Side-chain substitutions in a minibinder against a Paniceae FBD domain-containing protein

The target was an FBD domain-containing protein from Paniceae: MLRAAVDRGAGRCEAFSGPCDQELLLYLIERANSLKNLHLLCLDVPNEVLKVAVKKYPHLEDLELKYVSSPSDNMLISVCQACPRLKKLKLTFSPCFDEGYGDDEQLVLDIIEQGIPMMSELLSLQLFQCDLTTEGLASILDNCPLLESLHITGSFKYYEMDDELQAKCTRVKNLTIPKYSIHG

The starting design was a 71-residue minibinder: SERRRRHRRTLKLLKFILKQYKNFKKTNSGDEVEEEVAEFRAAVDFVYGKLEADGMTDDERAALEAMLAAV

Folding the sequences together gives this model.
Amino acid sequence: MLRAAVDRGAGRCEAFSGPCDQELLLYLIERANSLKNLHLLCLDVPNEVLKVAVKKYPHLEDLELKYVSSPSDNMLISVCQACPRLKKLKLTFSPCFDEGYGDDEQLVLDIIEQGIPMMSELLSLQLFQCDLTTEGLASILDNCPLLESLHITGSFKYYEMDDELQAKCTRVKNLTIPKYSIHG
Amino acid sequence: SERRRRHRRTLKLLKFILKQYKNFKKTNSGDEVEEEVAEFRAAVDFVYGKLEADGMTDDERAALEAMLAAV
Repeated sequence: MLRAAVDRGAGRCEAFSGPCDQELLLYLIERANSLKNLHLLCLDVPNEVLKVAVKKYPHLEDLELKYVSSPSDNMLISVCQACPRLKKLKLTFSPCFDEGYGDDEQLVLDIIEQGIPMMSELLSLQLFQCDLTTEGLASILDNCPLLESLHITGSFKYYEMDDELQAKCTRVKNLTIPKYSIHG
Repeated sequence: SERRRRHRRTLKLLKFILKQYKNFKKTNSGDEVEEEVAEFRAAVDFVYGKLEADGMTDDERAALEAMLAAV
């Protein structure tokens, strides 16, 4: 039933990359529990299932989750709590397609406001379709001491970039943050 | 009908992925990165396969094939 790639990697695999739905992800976490690299195209996977899955891989060094339903209820925080050894993290969001959420083509964005844990080994953080606040940016910079690359798309909410925060930003070699939205 | 709700979500997801691919091609006109194209293809193939397993109407298939041709 499940993909032969999962079966080939079971028990000894350090890397998995590919599309997954909830069923395949649940199979993967039972078979491959030593992963260091995980790159998932999350195709109709509930966020709660994703949060459980990442807890099974505390030794991840490289994580990419694409098509995470937004709003995600702090998927960034959940991932950071579950995977403290990450060196690279990339999250790409998609709209929530359940009934009761807004128009199909509108993306309700997570807002990165505060509170990630210490990520002592994180070198690269990429967040696509996330809004950012001054507090969120400060938290990332304060809790990612080795960060070399930060790339966030979305909007910069409640912009208050002071000299201290701007100085913290100069530490990051490759910084791309959203253009600030004056009233947005 | 959970099956019908899942089918509708899957259709919406596919439409979203195709829109993202179309926008990617606009932004990277003439310089598509092979790896990104392969990711879009894999996502589309996976989702389309789920829709086929659910059973598509002729109208749904025609609409999706038209969207695919437009990318």

All structures and outcomes here were computed, with each design judged at its predicted interface rather than measured.

The binder engaged the target with two helices. On helix 1, K12, L13, F16 and I17 covered a patch formed by target L43, Y67, S94, P95 and F97, while R8, R9 and K19 paired with acidic residues. On helix 2, F46 lay against target P19, C20, D21 and L43, and E39 and K50 formed salt bridges with target K66 and D21, respectively. Each variant was built on and compared with the template, the best design so far. All substitutions were in the binder.

1. R8H left predicted affinity about unchanged. R8 had formed a salt bridge with target E99, whereas histidine made no steady contact, suggesting that this bridge contributed little. The template stayed.

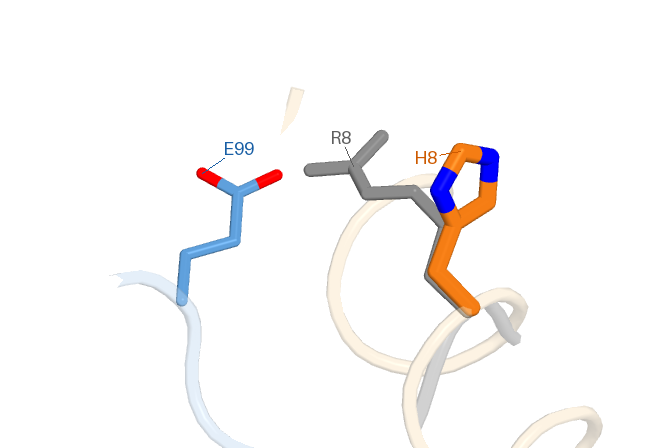
R8H beside target E99, with the old side chain gray, the new one orange and target residues blue. Each close-up shows one of several predicted models, with close polar atoms joined by dashes; the discussion ignores those that don't recur across predictions.

2. The K19R, Y21M and V37T variant was predicted to bind more weakly than the template and was dropped. Binder K19 had paired with target E105, but arginine only grazed target D104. Positions 21 and 37 made no steady target contact before or after. Contacts shifted elsewhere too, with binder F46 leaving target C20 and D21, and no single substitution could be blamed.

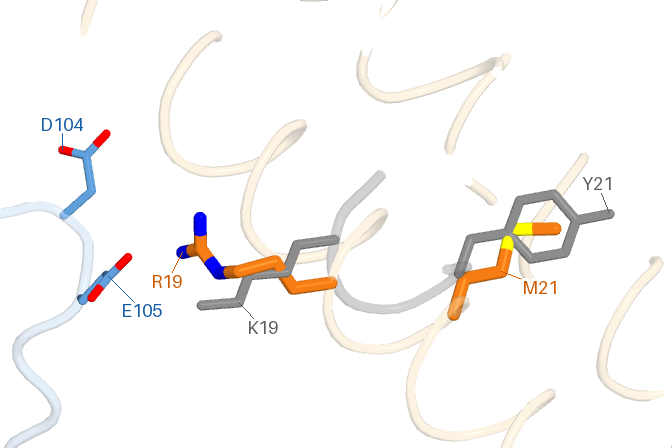
K19R and Y21M, with target D104 and E105.

3. With A43I, modelled binding improved. The alanine on helix 2 had scarcely reached target L41 and L43, and isoleucine packed against both. Nearby, binder F46 gained contact with target L24. The larger nonpolar side chain probably filled spare room beside the leucines. This variant became the template.

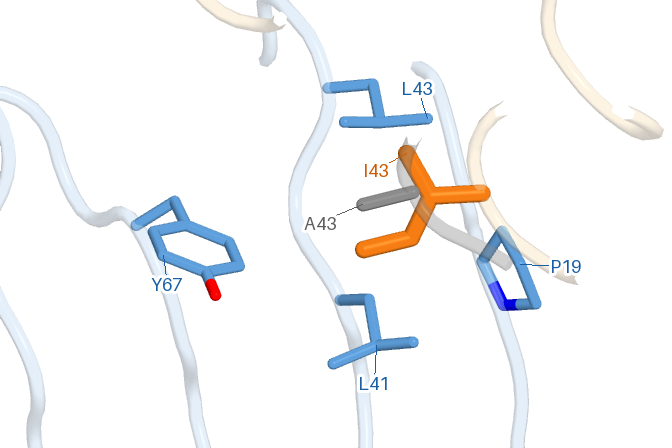
A43I among target P19, L41, L43 and Y67.

4. After R8A, I43K and F46Y, predicted binding was far worse than the template's, and the variant was discarded. It could not be placed reliably on the target, so its contacts were unknown. Binder R8 had lacked a steady partner, but I43 and F46 had both packed against target leucines. Adding a charge or a hydroxyl there may have been costly, though neither was tested alone.

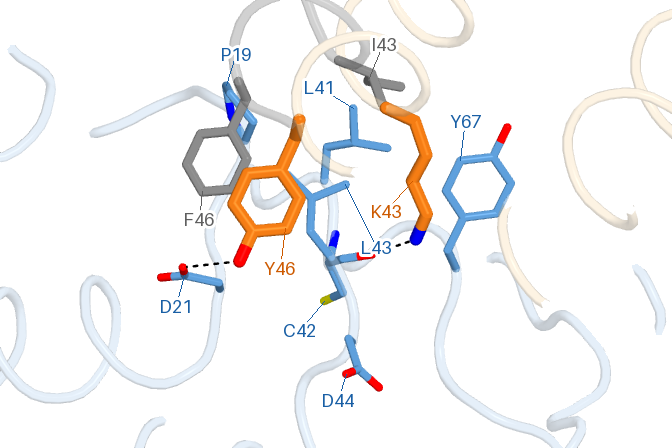
F46Y and I43K, with target P19, D21, L41, C42, L43, D44 and Y67.

5. Computed binding by the K12R variant resembled that of the template, which was kept. Both side chains lay against target F97, presumably because each has a long, flexible stem that can cover an aromatic ring.

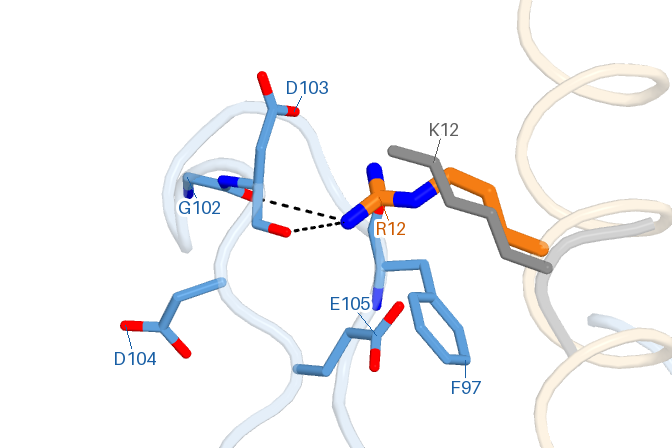
K12R near target F97 and G102 to E105.

6. K12I yielded a looser predicted binder and was set aside. Isoleucine packed against target F97 just as lysine had, so the contacts did not explain the decline. Its branching close to the backbone may have suited this site less well.

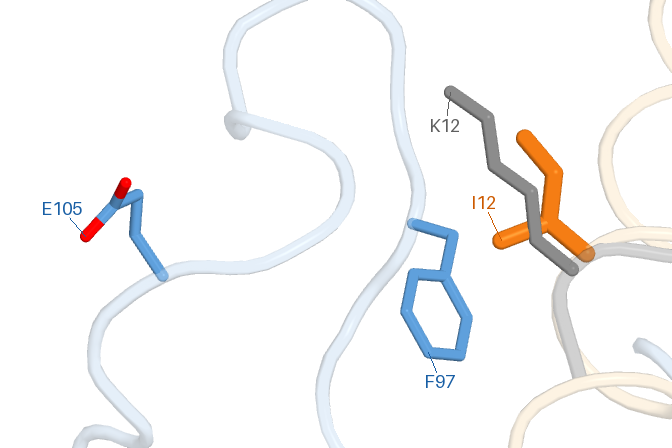
K12I with target F97 and E105.

7. F16W raised predicted affinity. In the template, the phenylalanine on helix 1 had rested on target S94, P95 and F97. Tryptophan kept all three and also reached target Y67 and E105. Its broader ring system probably covered more of this proline and aromatic surface. The variant became the template, carrying A43I and F16W.

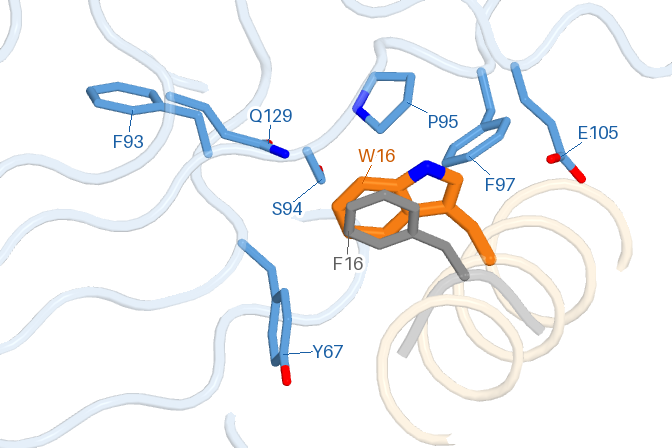
F16W amid target Y67, F93, S94, P95, F97, E105 and Q129.

8. The W16F, I43A and K50R variant was modelled as binding far more weakly and was rejected. Phenylalanine lost tryptophan's contact with target E105, and alanine only brushed target L41 and Y67. Lysine had bridged target D21 and E23, while arginine kept just the D21 bridge and touched target L43. Undoing two earlier gains was the likely cause, leaving the effect of K50R unclear.

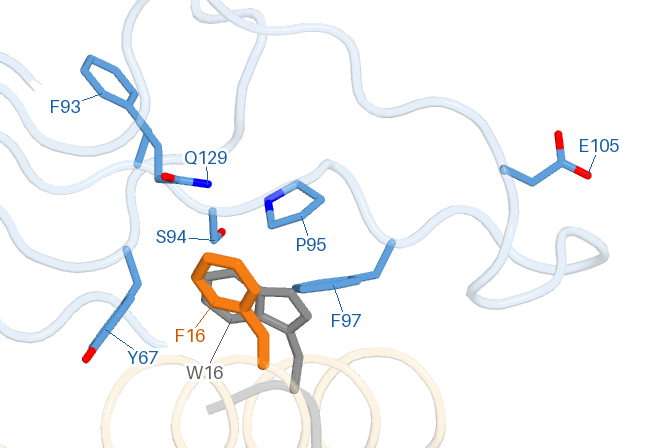
W16F with target Y67, F93, S94, P95, F97, E105 and Q129.

9. With K12Q, expected binding was essentially unchanged, and the template remained. Lysine had packed on target F97 and hydrogen-bonded to the backbone of target G102. Glutamine retained only the packing, so neither that bond nor the positive charge appeared essential.

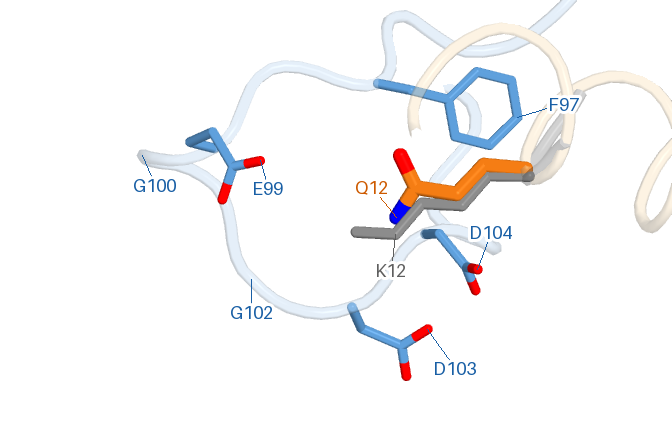
K12Q near target F97, E99, G100 and G102 to D104.

10. After R9I, predicted binding was on par with the template's, and the substitution was not adopted. Arginine had formed salt bridges with target D44 and D98. Isoleucine lost both but still packed against target F97 and D98. Binder R5 and R6 picked up bridges to target D98 and D44, respectively, which may have compensated.

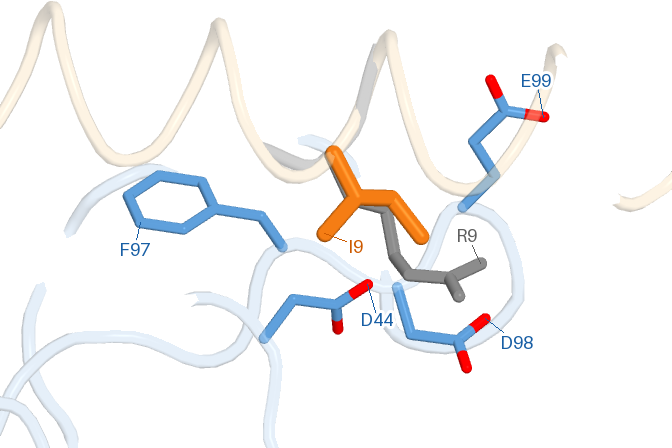
R9I beside target D44, F97, D98 and E99.

11. With R6H, K12L and K50R together, computed binding surpassed that of the template. Binder R6 had hardly met target D44, whereas histidine packed against it and formed a hydrogen bond. Leucine kept lysine's contact with target F97 but not its bond to target G102. R50 preserved the salt bridges to target D21 and E23, with its packing moving from D21 to E23. The credit could not be divided, and all three entered the template.

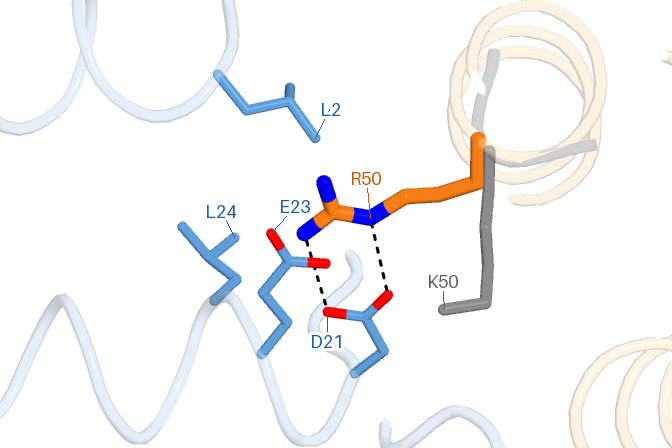
K50R with target L2, D21, E23 and L24.

12. L13W yielded a far looser predicted binder and was not retained. Leucine had sat against target L43, Y67 and F97, and tryptophan added target C42. However, binder H6 lost its hold on target D44, and binder I43 lost target L43. The bulky ring probably displaced neighboring parts of the interface.

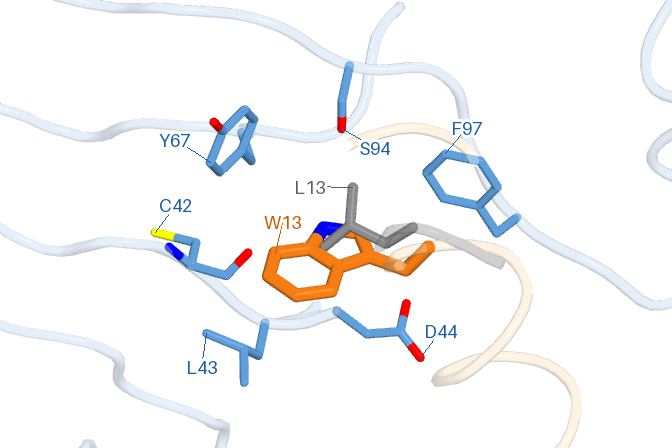
L13W among target C42, L43, D44, Y67, S94 and F97.

13. I43V kept predicted affinity roughly level, so isoleucine stayed. Valine packed against target L41 and L43, as isoleucine had, and also met target P19. Either branched nonpolar side chain seemed large enough to span a gap that alanine had left open.

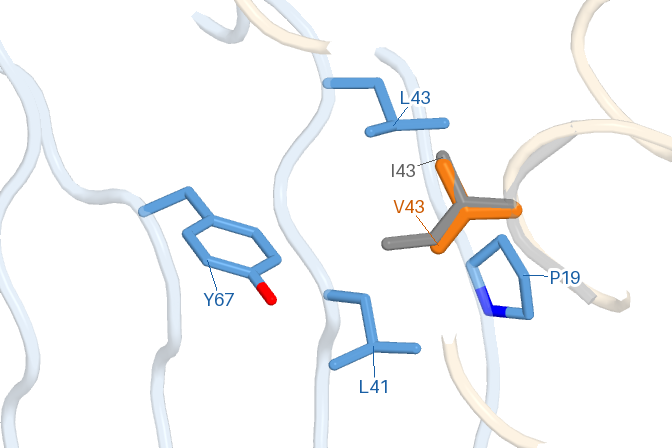
I43V among target P19, L41, L43 and Y67.

14. The R50E variant was predicted to bind far more weakly than the template and was abandoned. Arginine had paired with target D21 and E23, while glutamate made no steady contact. Reversing the charge likely replaced attraction to this acidic pair with repulsion.

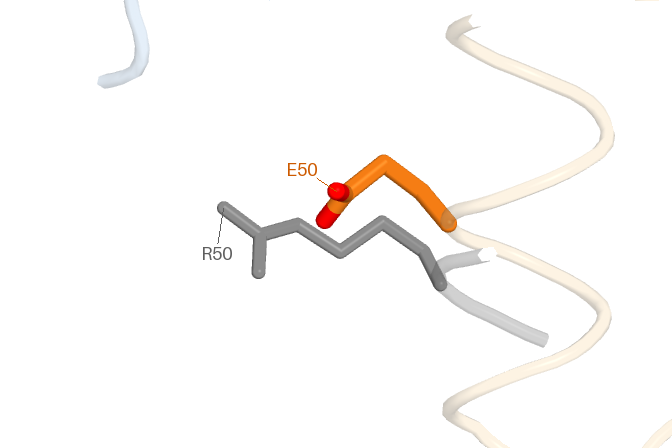
R50E, with the old binder laid onto the new pose.

15. With L13F, L14K and E36R, modelled binding was severely impaired, and the template stood. No trustworthy binding arrangement emerged. Binder L13 had packed against target L43, Y67 and F97, binder L14 had skimmed target L43, and binder E36 had bridged to target K66. Crowding at 13, a charge at 14 or repulsion from that target lysine could each have contributed.

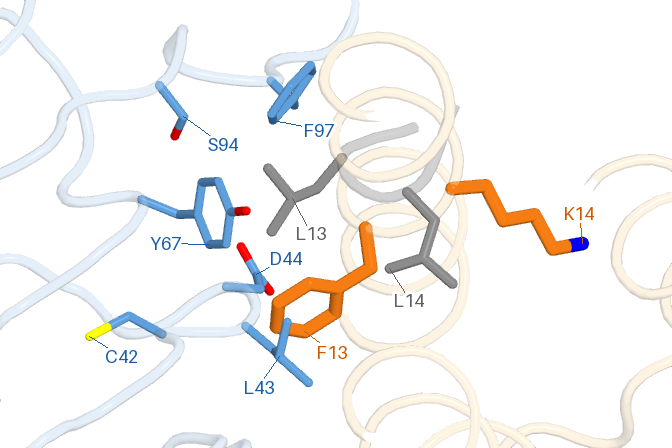
L13F and L14K laid onto the template's pose, with target C42, L43, D44, Y67, S94 and F97.

16. After H6Y, predicted binding was worse than the template's, so histidine was kept. Tyrosine still packed against target D44 but lost the hydrogen bond, and binder L13 slipped off target Y67. Histidine's compact ring may have positioned a donor better for the aspartate.

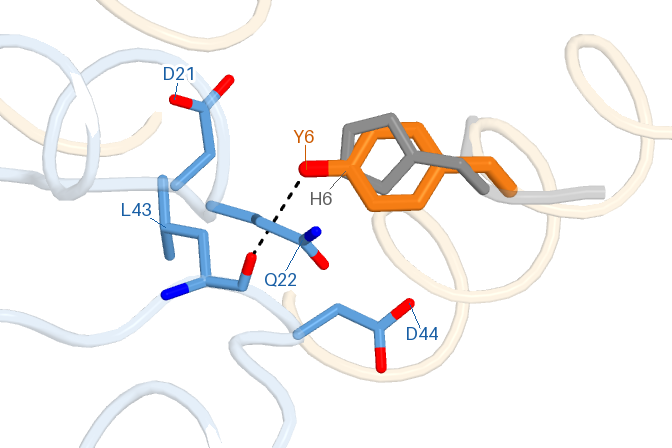
H6Y near target D21, Q22, L43 and D44.

17. With H6N, K19E and A42K, computed binding trailed far behind that of the template, which was retained. Asparagine touched target D44 without histidine's hydrogen bond. Position 19 had no steady partner before or after, and K42 lost alanine's faint contact with target P19. The missing bond echoed H6Y, but the contacts did not clearly account for so large a decline.

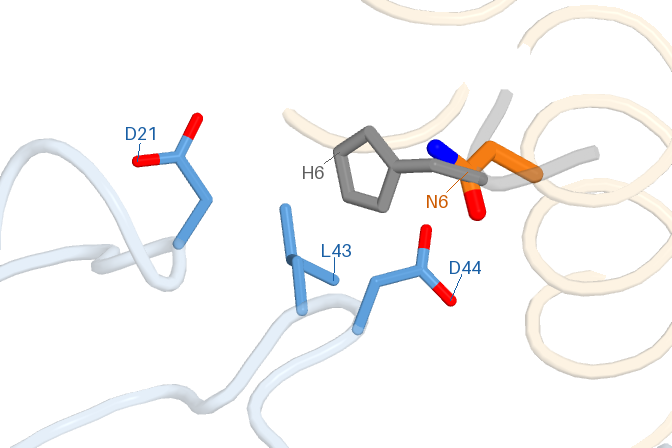
H6N with target D21, L43 and D44.

The best design overall was variant 11, which carried R6H, K12L, F16W, A43I and K50R. It had a confidently modelled interface and was predicted to bind far better than the starting design.

Its sequence was: SERRRHHRRTLLLLKWILKQYKNFKKTNSGDEVEEEVAEFRAIVDFVYGRLEADGMTDDERAALEAMLAAV

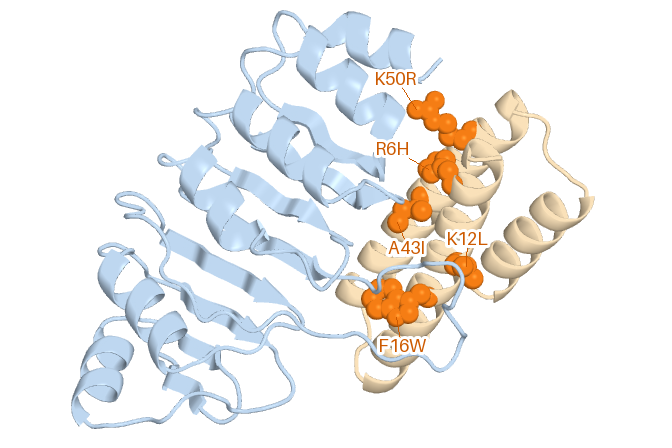
The final complex, with the target pale blue, the binder pale orange and side chains that differ from the start as orange spheres.

Against this target, the predictions favored a closely fitted nonpolar center. That meant tryptophan at binder position 16 over target Y67, P95 and F97, isoleucine or valine at 43 against target L41 and L43, and leucine at 13 between those patches. Binder F46 also packed widely, though it was never varied alone.

Around that center, they favored a positive side chain at binder position 50 for target D21 and E23, and histidine at 6 to hydrogen-bond with target D44. Binder position 12 needed no charge, accepting lysine, arginine, glutamine and, alongside other substitutions, leucine. The arginines at 8 and 9 could each be replaced at little predicted cost.

The predictions argued against tryptophan at binder position 13, glutamate at 50, isoleucine at 12 and tyrosine at 6. They also gave reason to avoid lysine at 43 and arginine at 36, although that evidence came only from combined substitutions.